Designing a nanobody against a universal stress family protein

The surface this nanobody covers combines helices and loops, with aromatic and aliphatic side chains lying near acidic ones. It belongs to a universal stress family protein from Rhodobacterales, or possibly one domain of it.

Target sequence: MYKNILVPVAVDHGPHLGEVLGVARAVRAEGGTITVLTVAEAIPPYVSQYLPEGQDAKARDMIREELEGEFQDSPDVEVRVVTGHAGMTIVDFAKTHGVDCIVMHSHRPGLQDYFLGSTAARVVRHAPCSVHVVR

Starting nanobody: QVQLQESGGGLVQPGGSLRLSCAASGRISRNSVPSWFRQAPGKEREFVATALAGGIVKFYADSVQGRFTVSRDNAKNTVYLQMNSLKPEDTAVYYCAISQYDDDGEPSDYWGQGTQVTVSS

In silico complex, binder last:
Amino acid sequence: MYKNILVPVAVDHGPHLGEVLGVARAVRAEGGTITVLTVAEAIPPYVSQYLPEGQDAKARDMIREELEGEFQDSPDVEVRVVTGHAGMTIVDFAKTHGVDCIVMHSHRPGLQDYFLGSTAARVVRHAPCSVHVVR
Amino acid sequence: QVQLQESGGGLVQPGGSLRLSCAASGRISRNSVPSWFRQAPGKEREFVATALAGGIVKFYADSVQGRFTVSRDNAKNTVYLQMNSLKPEDTAVYYCAISQYDDDGEPSDYWGQGTQVTVSS
Repeated sequence: MYKNILVPVAVDHGPHLGEVLGVARAVRAEGGTITVLTVAEAIPPYVSQYLPEGQDAKARDMIREELEGEFQDSPDVEVRVVTGHAGMTIVDFAKTHGVDCIVMHSHRPGLQDYFLGSTAARVVRHAPCSVHVVR
Repeated sequence: QVQLQESGGGLVQPGGSLRLSCAASGRISRNSVPSWFRQAPGKEREFVATALAGGIVKFYADSVQGRFTVSRDNAKNTVYLQMNSLKPEDTAVYYCAISQYDDDGEPSDYWGQGTQVTVSS
């Protein structure tokens, strides 16, 4: 059983969130924590110069508020939003926050939906902890 | 690599509407940042619209606020710009741009070739 579980989710996570969260709760030790993490891409400089100051932070806040609304009946879940490359950021977050298990979906549907997505593949290869990939 | 192709431009009367499409030939991340720019003859390229955070947050240039809507359809790998209440000053070549991280964690920026929009009576 794990005490510090990370659940990475896409910005438009869709119907798979319930599946990964169910697995996270099933493997969580009593008193353990679950962090839902969304990684957002940075606003490119050729766009950011036209936006209000602090727009990256505002965008992250809006994502967090939307996700927190979905978890209002789940006080056991903390929501975090960070900016960066998804796979690299998930691995770094796990290292710096003492994550002992990552629970994530394998990939989104696409031309090669029988393979791991690039994010899941990077996490499996480089994570400092157990990784549970939900299919 | 990703290639972008705009379509849907054309000639329209003032007050009319057009819907521009930006189709991508490669995989676009759901987290990617699409934007629209335009360039009128003899003027510098100017920002029109962008969709951040997978479309949750949208921004528009003041000149198009309330008339234009940016959107995306991830299943079709396509970004849209709905343009309503068109004015002669909207006449320009419209460009789609998309930014996303590559596998090495570096931003990759892609631009289309543009589609002409002409608003004239």

All structures and binding outcomes here are computed predictions, and none comes from an experiment. Numbering runs sequentially along each chain, with no antibody scheme. Replacements are always in the nanobody, and each mutant is compared with the parent sequence, the best design so far.

Q: What does P107E+S108Y do in CDR3?

A: Predicted binding is about unchanged, so the parent sequence stays. Neither original residue holds a steady contact. Glu107 only grazes target Pro44 and Pro45, and Tyr108 finds no lasting partner.

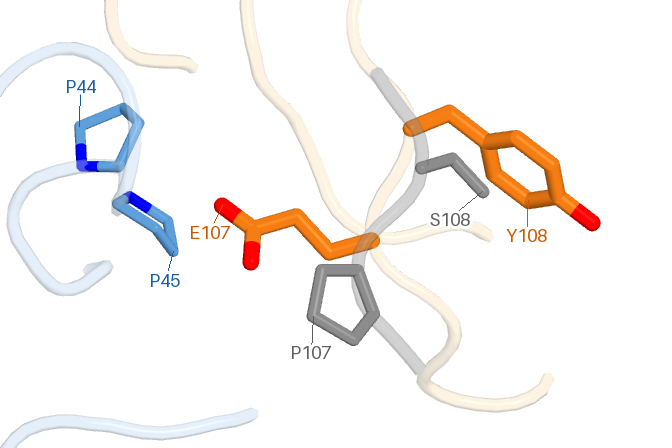
P107E+S108Y near target Pro44 and Pro45, with old side chains gray, new ones orange and target residues blue. In every panel, a dashed line is a polar contact in that particular model; only those that persist from model to model count as bonds in the text.

Q: How does L52M+A53Q+G54E+S99M fare?

A: It makes little difference to predicted binding and is not kept. In CDR2, Met52 adds target Pro44 to its Ile43 contact, while Gln53 still meets Ile63. In CDR3, Met99 adds target Tyr46. The pose shifts, and Glu54 lies against target Val11 and Asp12, where like charges may offset the gains.

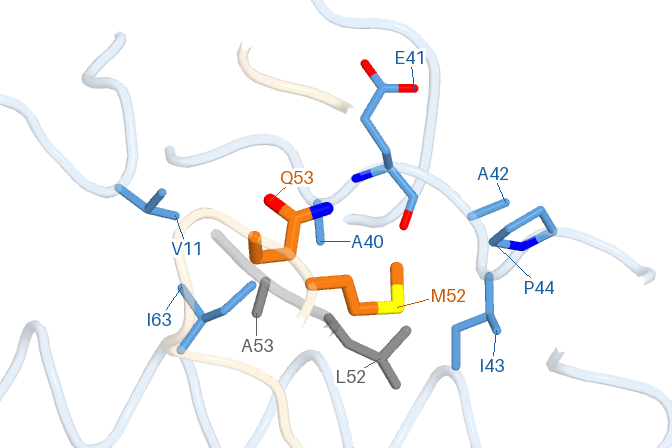
L52M+A53Q with target Ile43, Pro44 and Ile63.

Q: What follows from N31H+I56K+V57K+D109M?

A: The modelled interface deteriorates, and the parent sequence stands. In CDR2, Lys56 forms a salt bridge with target Glu66, but Lys57 gives up valine's contacts with Ala59 and Met62, a nonpolar patch that probably suits a charge poorly. In CDR1, His31 lacks asparagine's hydrogen bond to the target backbone. Met109 retains contact with target Tyr46 as the pose shifts.

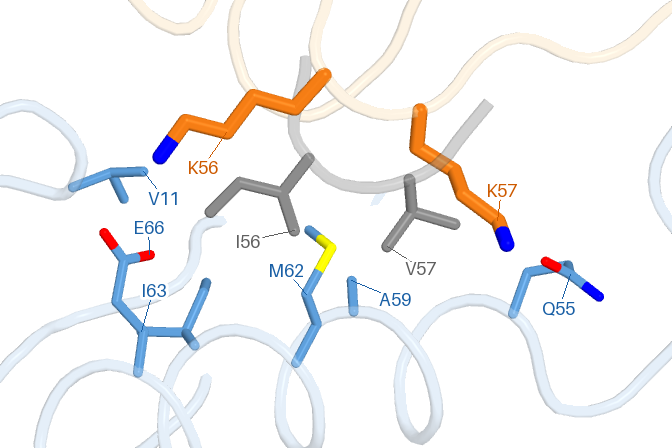
I56K+V57K with target Ala59, Met62 and Glu66.

Q: What about R30K+S35Y+L52M+D102S?

A: This mutant is a poorer predicted binder and is dropped. Arg30 in CDR1 forms a salt bridge with target Asp12, which the shorter lysine hardly reaches. Tyr35 settles against target Pro44 and Val47, but nanobody Val33 and Thr50 lose those same partners, suggesting crowding. Met52 and Ser102 preserve the earlier contacts.

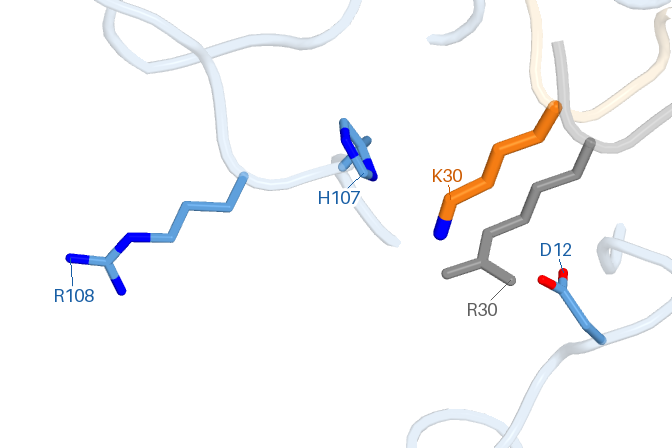
R30K with target Asp12, His107 and Arg108.

Q: How does I56R+Y101I compare?

A: Predicted binding is weaker, so the parent sequence remains. Arg56 gains a salt bridge with target Glu66 and hydrogen bonds to His13 and the Val11 backbone. In CDR3, however, Ile101 keeps only target His85, losing tyrosine's contacts with Glu41 and Gly84. That loss may outweigh the new bonds.

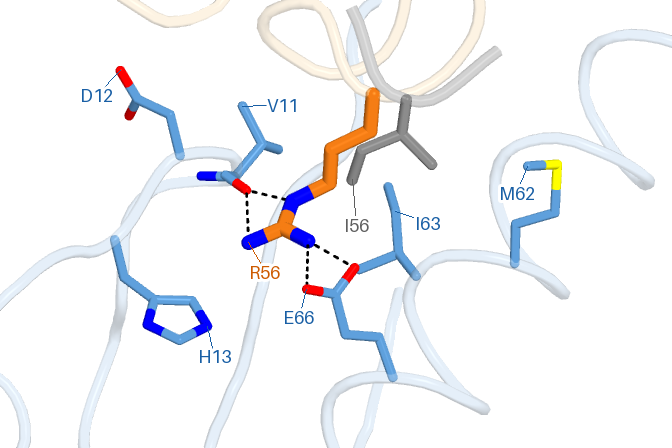
I56R with target Val11, His13 and Glu66.

Q: What is the effect of I56Y+D104E?

A: The modelled interface holds level, and neither replacement is kept. Tyr56 lies against target Glu66 as isoleucine does, adding a hydrogen bond without evident benefit. CDR3 position 104 only brushes target Met88 with either acid.

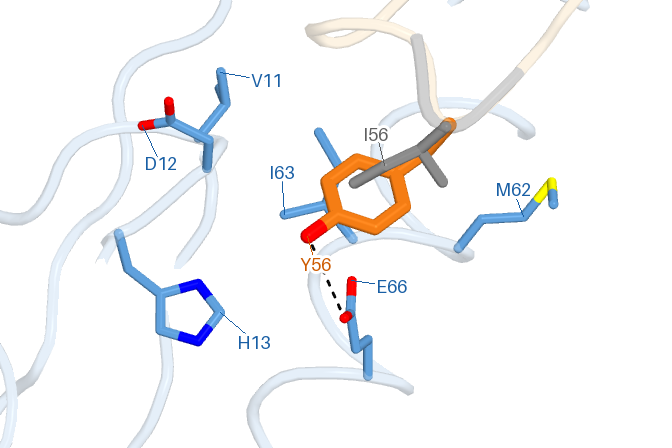
I56Y with target Met62, Ile63 and Glu66.

Q: What happens with L52F+I98L?

A: Predicted binding scarcely moves, leaving the parent sequence in place. Phe52 keeps target Ile43 and also reaches Ala59, so there seems to be room for a ring. CDR3 position 98 stays at the fringe of target Tyr46.

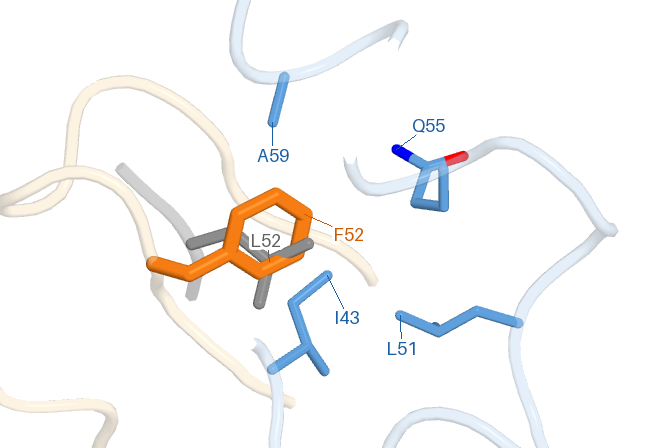
L52F with target Ile43 and Ala59.

Q: How does P34D+Y101R fare?

A: The pair is predicted to strengthen binding and gives the new parent sequence. Arg101 keeps tyrosine's contact with target Glu41 and His85, trading a backbone hydrogen bond for a salt bridge to Glu41. Charge pairing is a plausible cause. Position 34 in CDR1 has no steady contact before or after, though an indirect effect is possible. Nanobody Val57 and Phe59 also gain target Ile63 and Ile43, respectively.

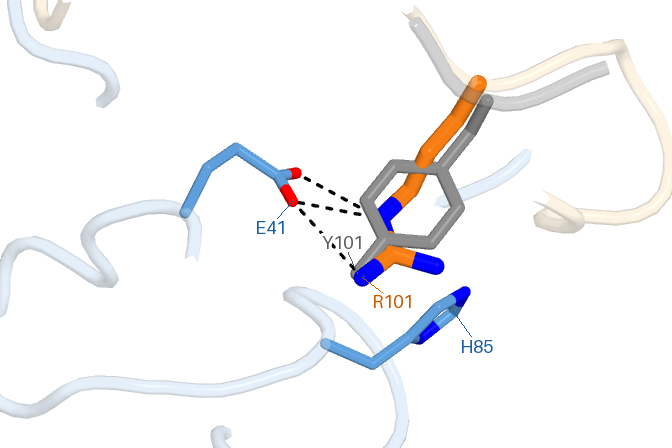
Y101R with target Glu41 and His85, the old binder overlaid on the new pose.

Q: What does G54F+S99A do?

A: It is expected to hurt binding and is set aside. Where glycine only skims target Val11, Phe54 covers Ala10, Val11, Asp12 and Thr38. Position 99 exchanges target Tyr46 for Pro44. Meanwhile nanobody Ile56 and Val57 lose Ile63, and Phe59 loses Ile43, so the ring may gain its place at the expense of its CDR2 neighbours.

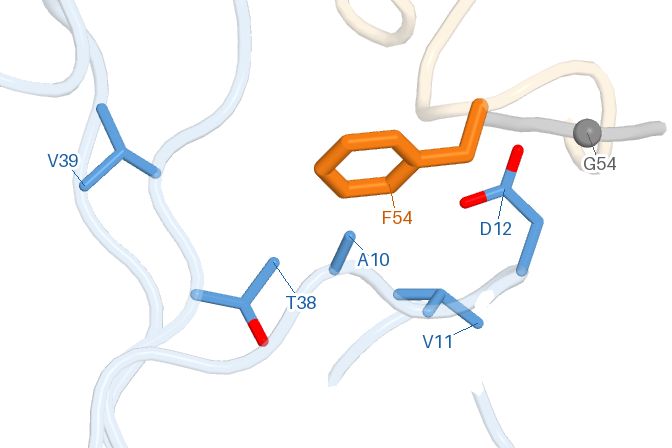
G54F with target Ala10, Val11, Asp12 and Thr38.

Q: What comes of R30K+V57S?

A: These replacements are predicted to weaken binding and are not kept. Lys30 still touches target Asp12 but lacks the salt bridge, which nanobody Arg27 takes up in a shifted pose. Small, polar Ser57 holds only target Met62, giving up Ala59 and Ile63. Either change could be responsible.

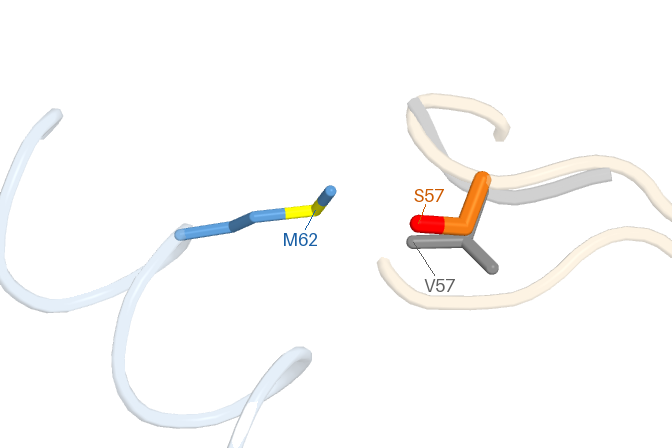
V57S with target Met62, the old binder overlaid on the new pose.

Q: How does P107E+S108Y fare on the current parent sequence?

A: The modelled interface improves, and this mutant becomes the parent sequence. Neither old residue has a steady partner, but in a shifted pose Tyr108 rests on target Tyr46 and Val47, a good chemical match for its ring. Glu107 only grazes Tyr46. Nanobody Arg101 gains a hydrogen bond to the target Ala42 backbone. The same pair was neutral earlier, so its value appears to depend on P34D+Y101R.

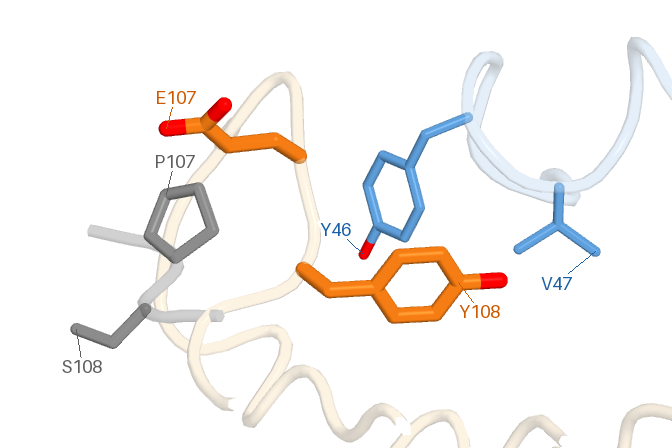
P107E+S108Y with target Tyr46 and Val47, the old binder overlaid on the new pose.

Q: What about S29L+I56R+R101I+Y108S?

A: Predicted binding is far weaker, and the parent sequence stays. Ile101 loses the Glu41 salt bridge and the Ala42 hydrogen bond, while Ser108 leaves target Tyr46 and Val47. Arg56 pairs with target Glu66 and Glu70 but abandons Met62 and Ile63. Position 29 in CDR1 has no steady contact either way. The pose shifts, probably because several anchors go at once.

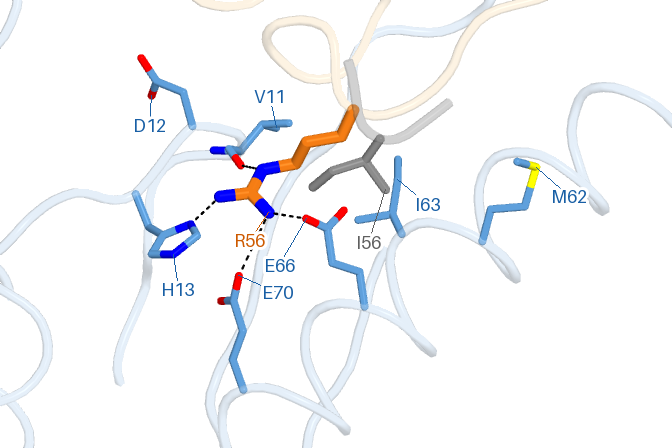
I56R with target Met62, Ile63, Glu66 and Glu70.

Q: What is the result of I56N+R101K?

A: The mutant is a poorer predicted binder and is discarded. Asn56 trades isoleucine's contacts with target Met62, Ile63 and Glu66 for a hydrogen bond to the Val11 backbone. Lys101 keeps the Glu41 salt bridge but loses Pro44 and the Ala42 hydrogen bond, hinting that arginine offers more than charge.

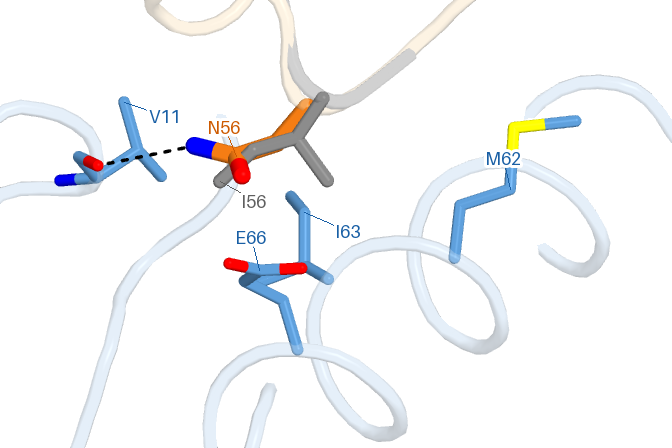
I56N with target Val11, Met62, Ile63 and Glu66.

Q: How does S29L+G54F+S99A+Q100E compare?

A: It is expected to help binding and becomes the parent sequence. Phe54 extends glycine's faint contact to cover target Val11 and Asp12. Ala99 stays against target Tyr46 without serine's hydrogen bond. Positions 29 and 100 have no steady partners before or after. Unlike in the earlier G54F+S99A mutant, nanobody Ile56, Val57 and Phe59 keep their contacts, which may explain the reversal, though no single replacement can be credited.

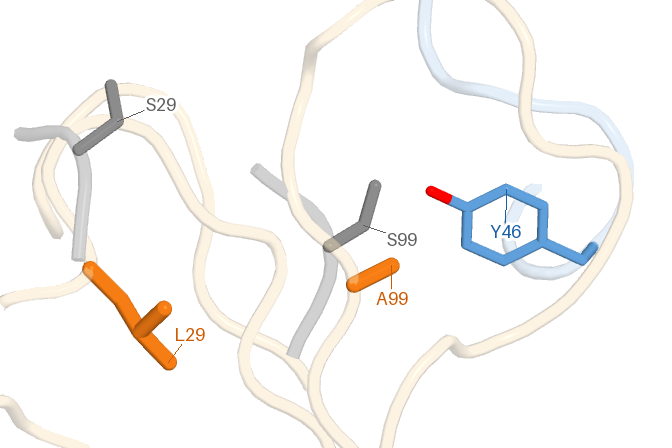
S29L+S99A with target Tyr46.

Q: What does D103G+D109E do?

A: Predicted binding is essentially the same, and the parent sequence is retained. Neither CDR3 position engages the target steadily before or after replacement.

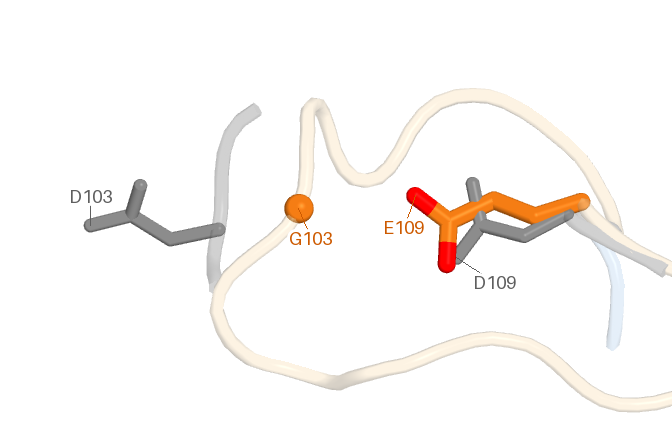
D103G+D109E, the old binder overlaid on the new pose, with no target residue close enough to draw.

The best design carries S29L+P34D+G54F+S99A+Q100E+Y101R+P107E+S108Y. It is a far better predicted binder than the starting nanobody, and its interface is modelled with confidence.

Final nanobody: QVQLQESGGGLVQPGGSLRLSCAASGRILRNSVDSWFRQAPGKEREFVATALAFGIVKFYADSVQGRFTVSRDNAKNTVYLQMNSLKPEDTAVYYCAIAERDDDGEEYDYWGQGTQVTVSS

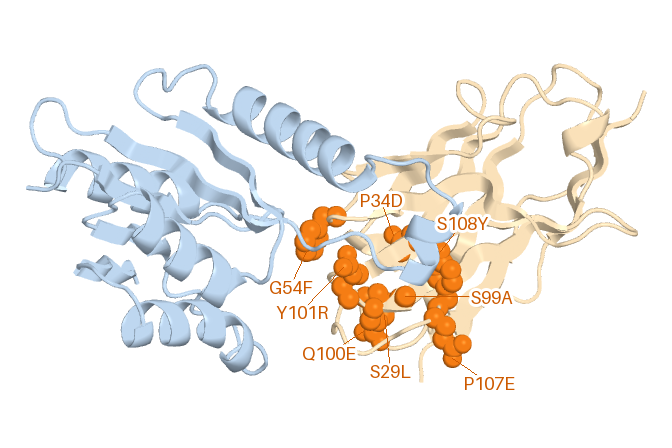
The final complex, with the target pale blue, the nanobody pale orange and the replaced side chains as orange spheres.

The predictions favor a largely nonpolar face with a well-placed positive charge. On the target helix bearing Tyr46, Val47 and Tyr50, they favor aromatic and small side chains: nanobody Tyr108, Val33, Ala99 and Thr50, with framework Phe37 and Phe47. Around target Ala59, Met62 and Ile63, they favor hydrophobic Ile56 and Val57, alongside Phe59, which also reaches Ile43 and Leu51. Arginine at nanobody position 101 suits target Glu41 and the neighbouring backbone, and phenylalanine at 54 can cover Val11 and Asp12 when the rest of CDR2 stays seated.

The predictions argue against lysine or serine at nanobody position 57, lysine, arginine or asparagine at 56, isoleucine or lysine at 101, and lysine at 30, although each was tried only alongside other replacements. New polar bonds appear to be a poor trade for existing nonpolar contacts, and a replacement's predicted value can change with the parent sequence.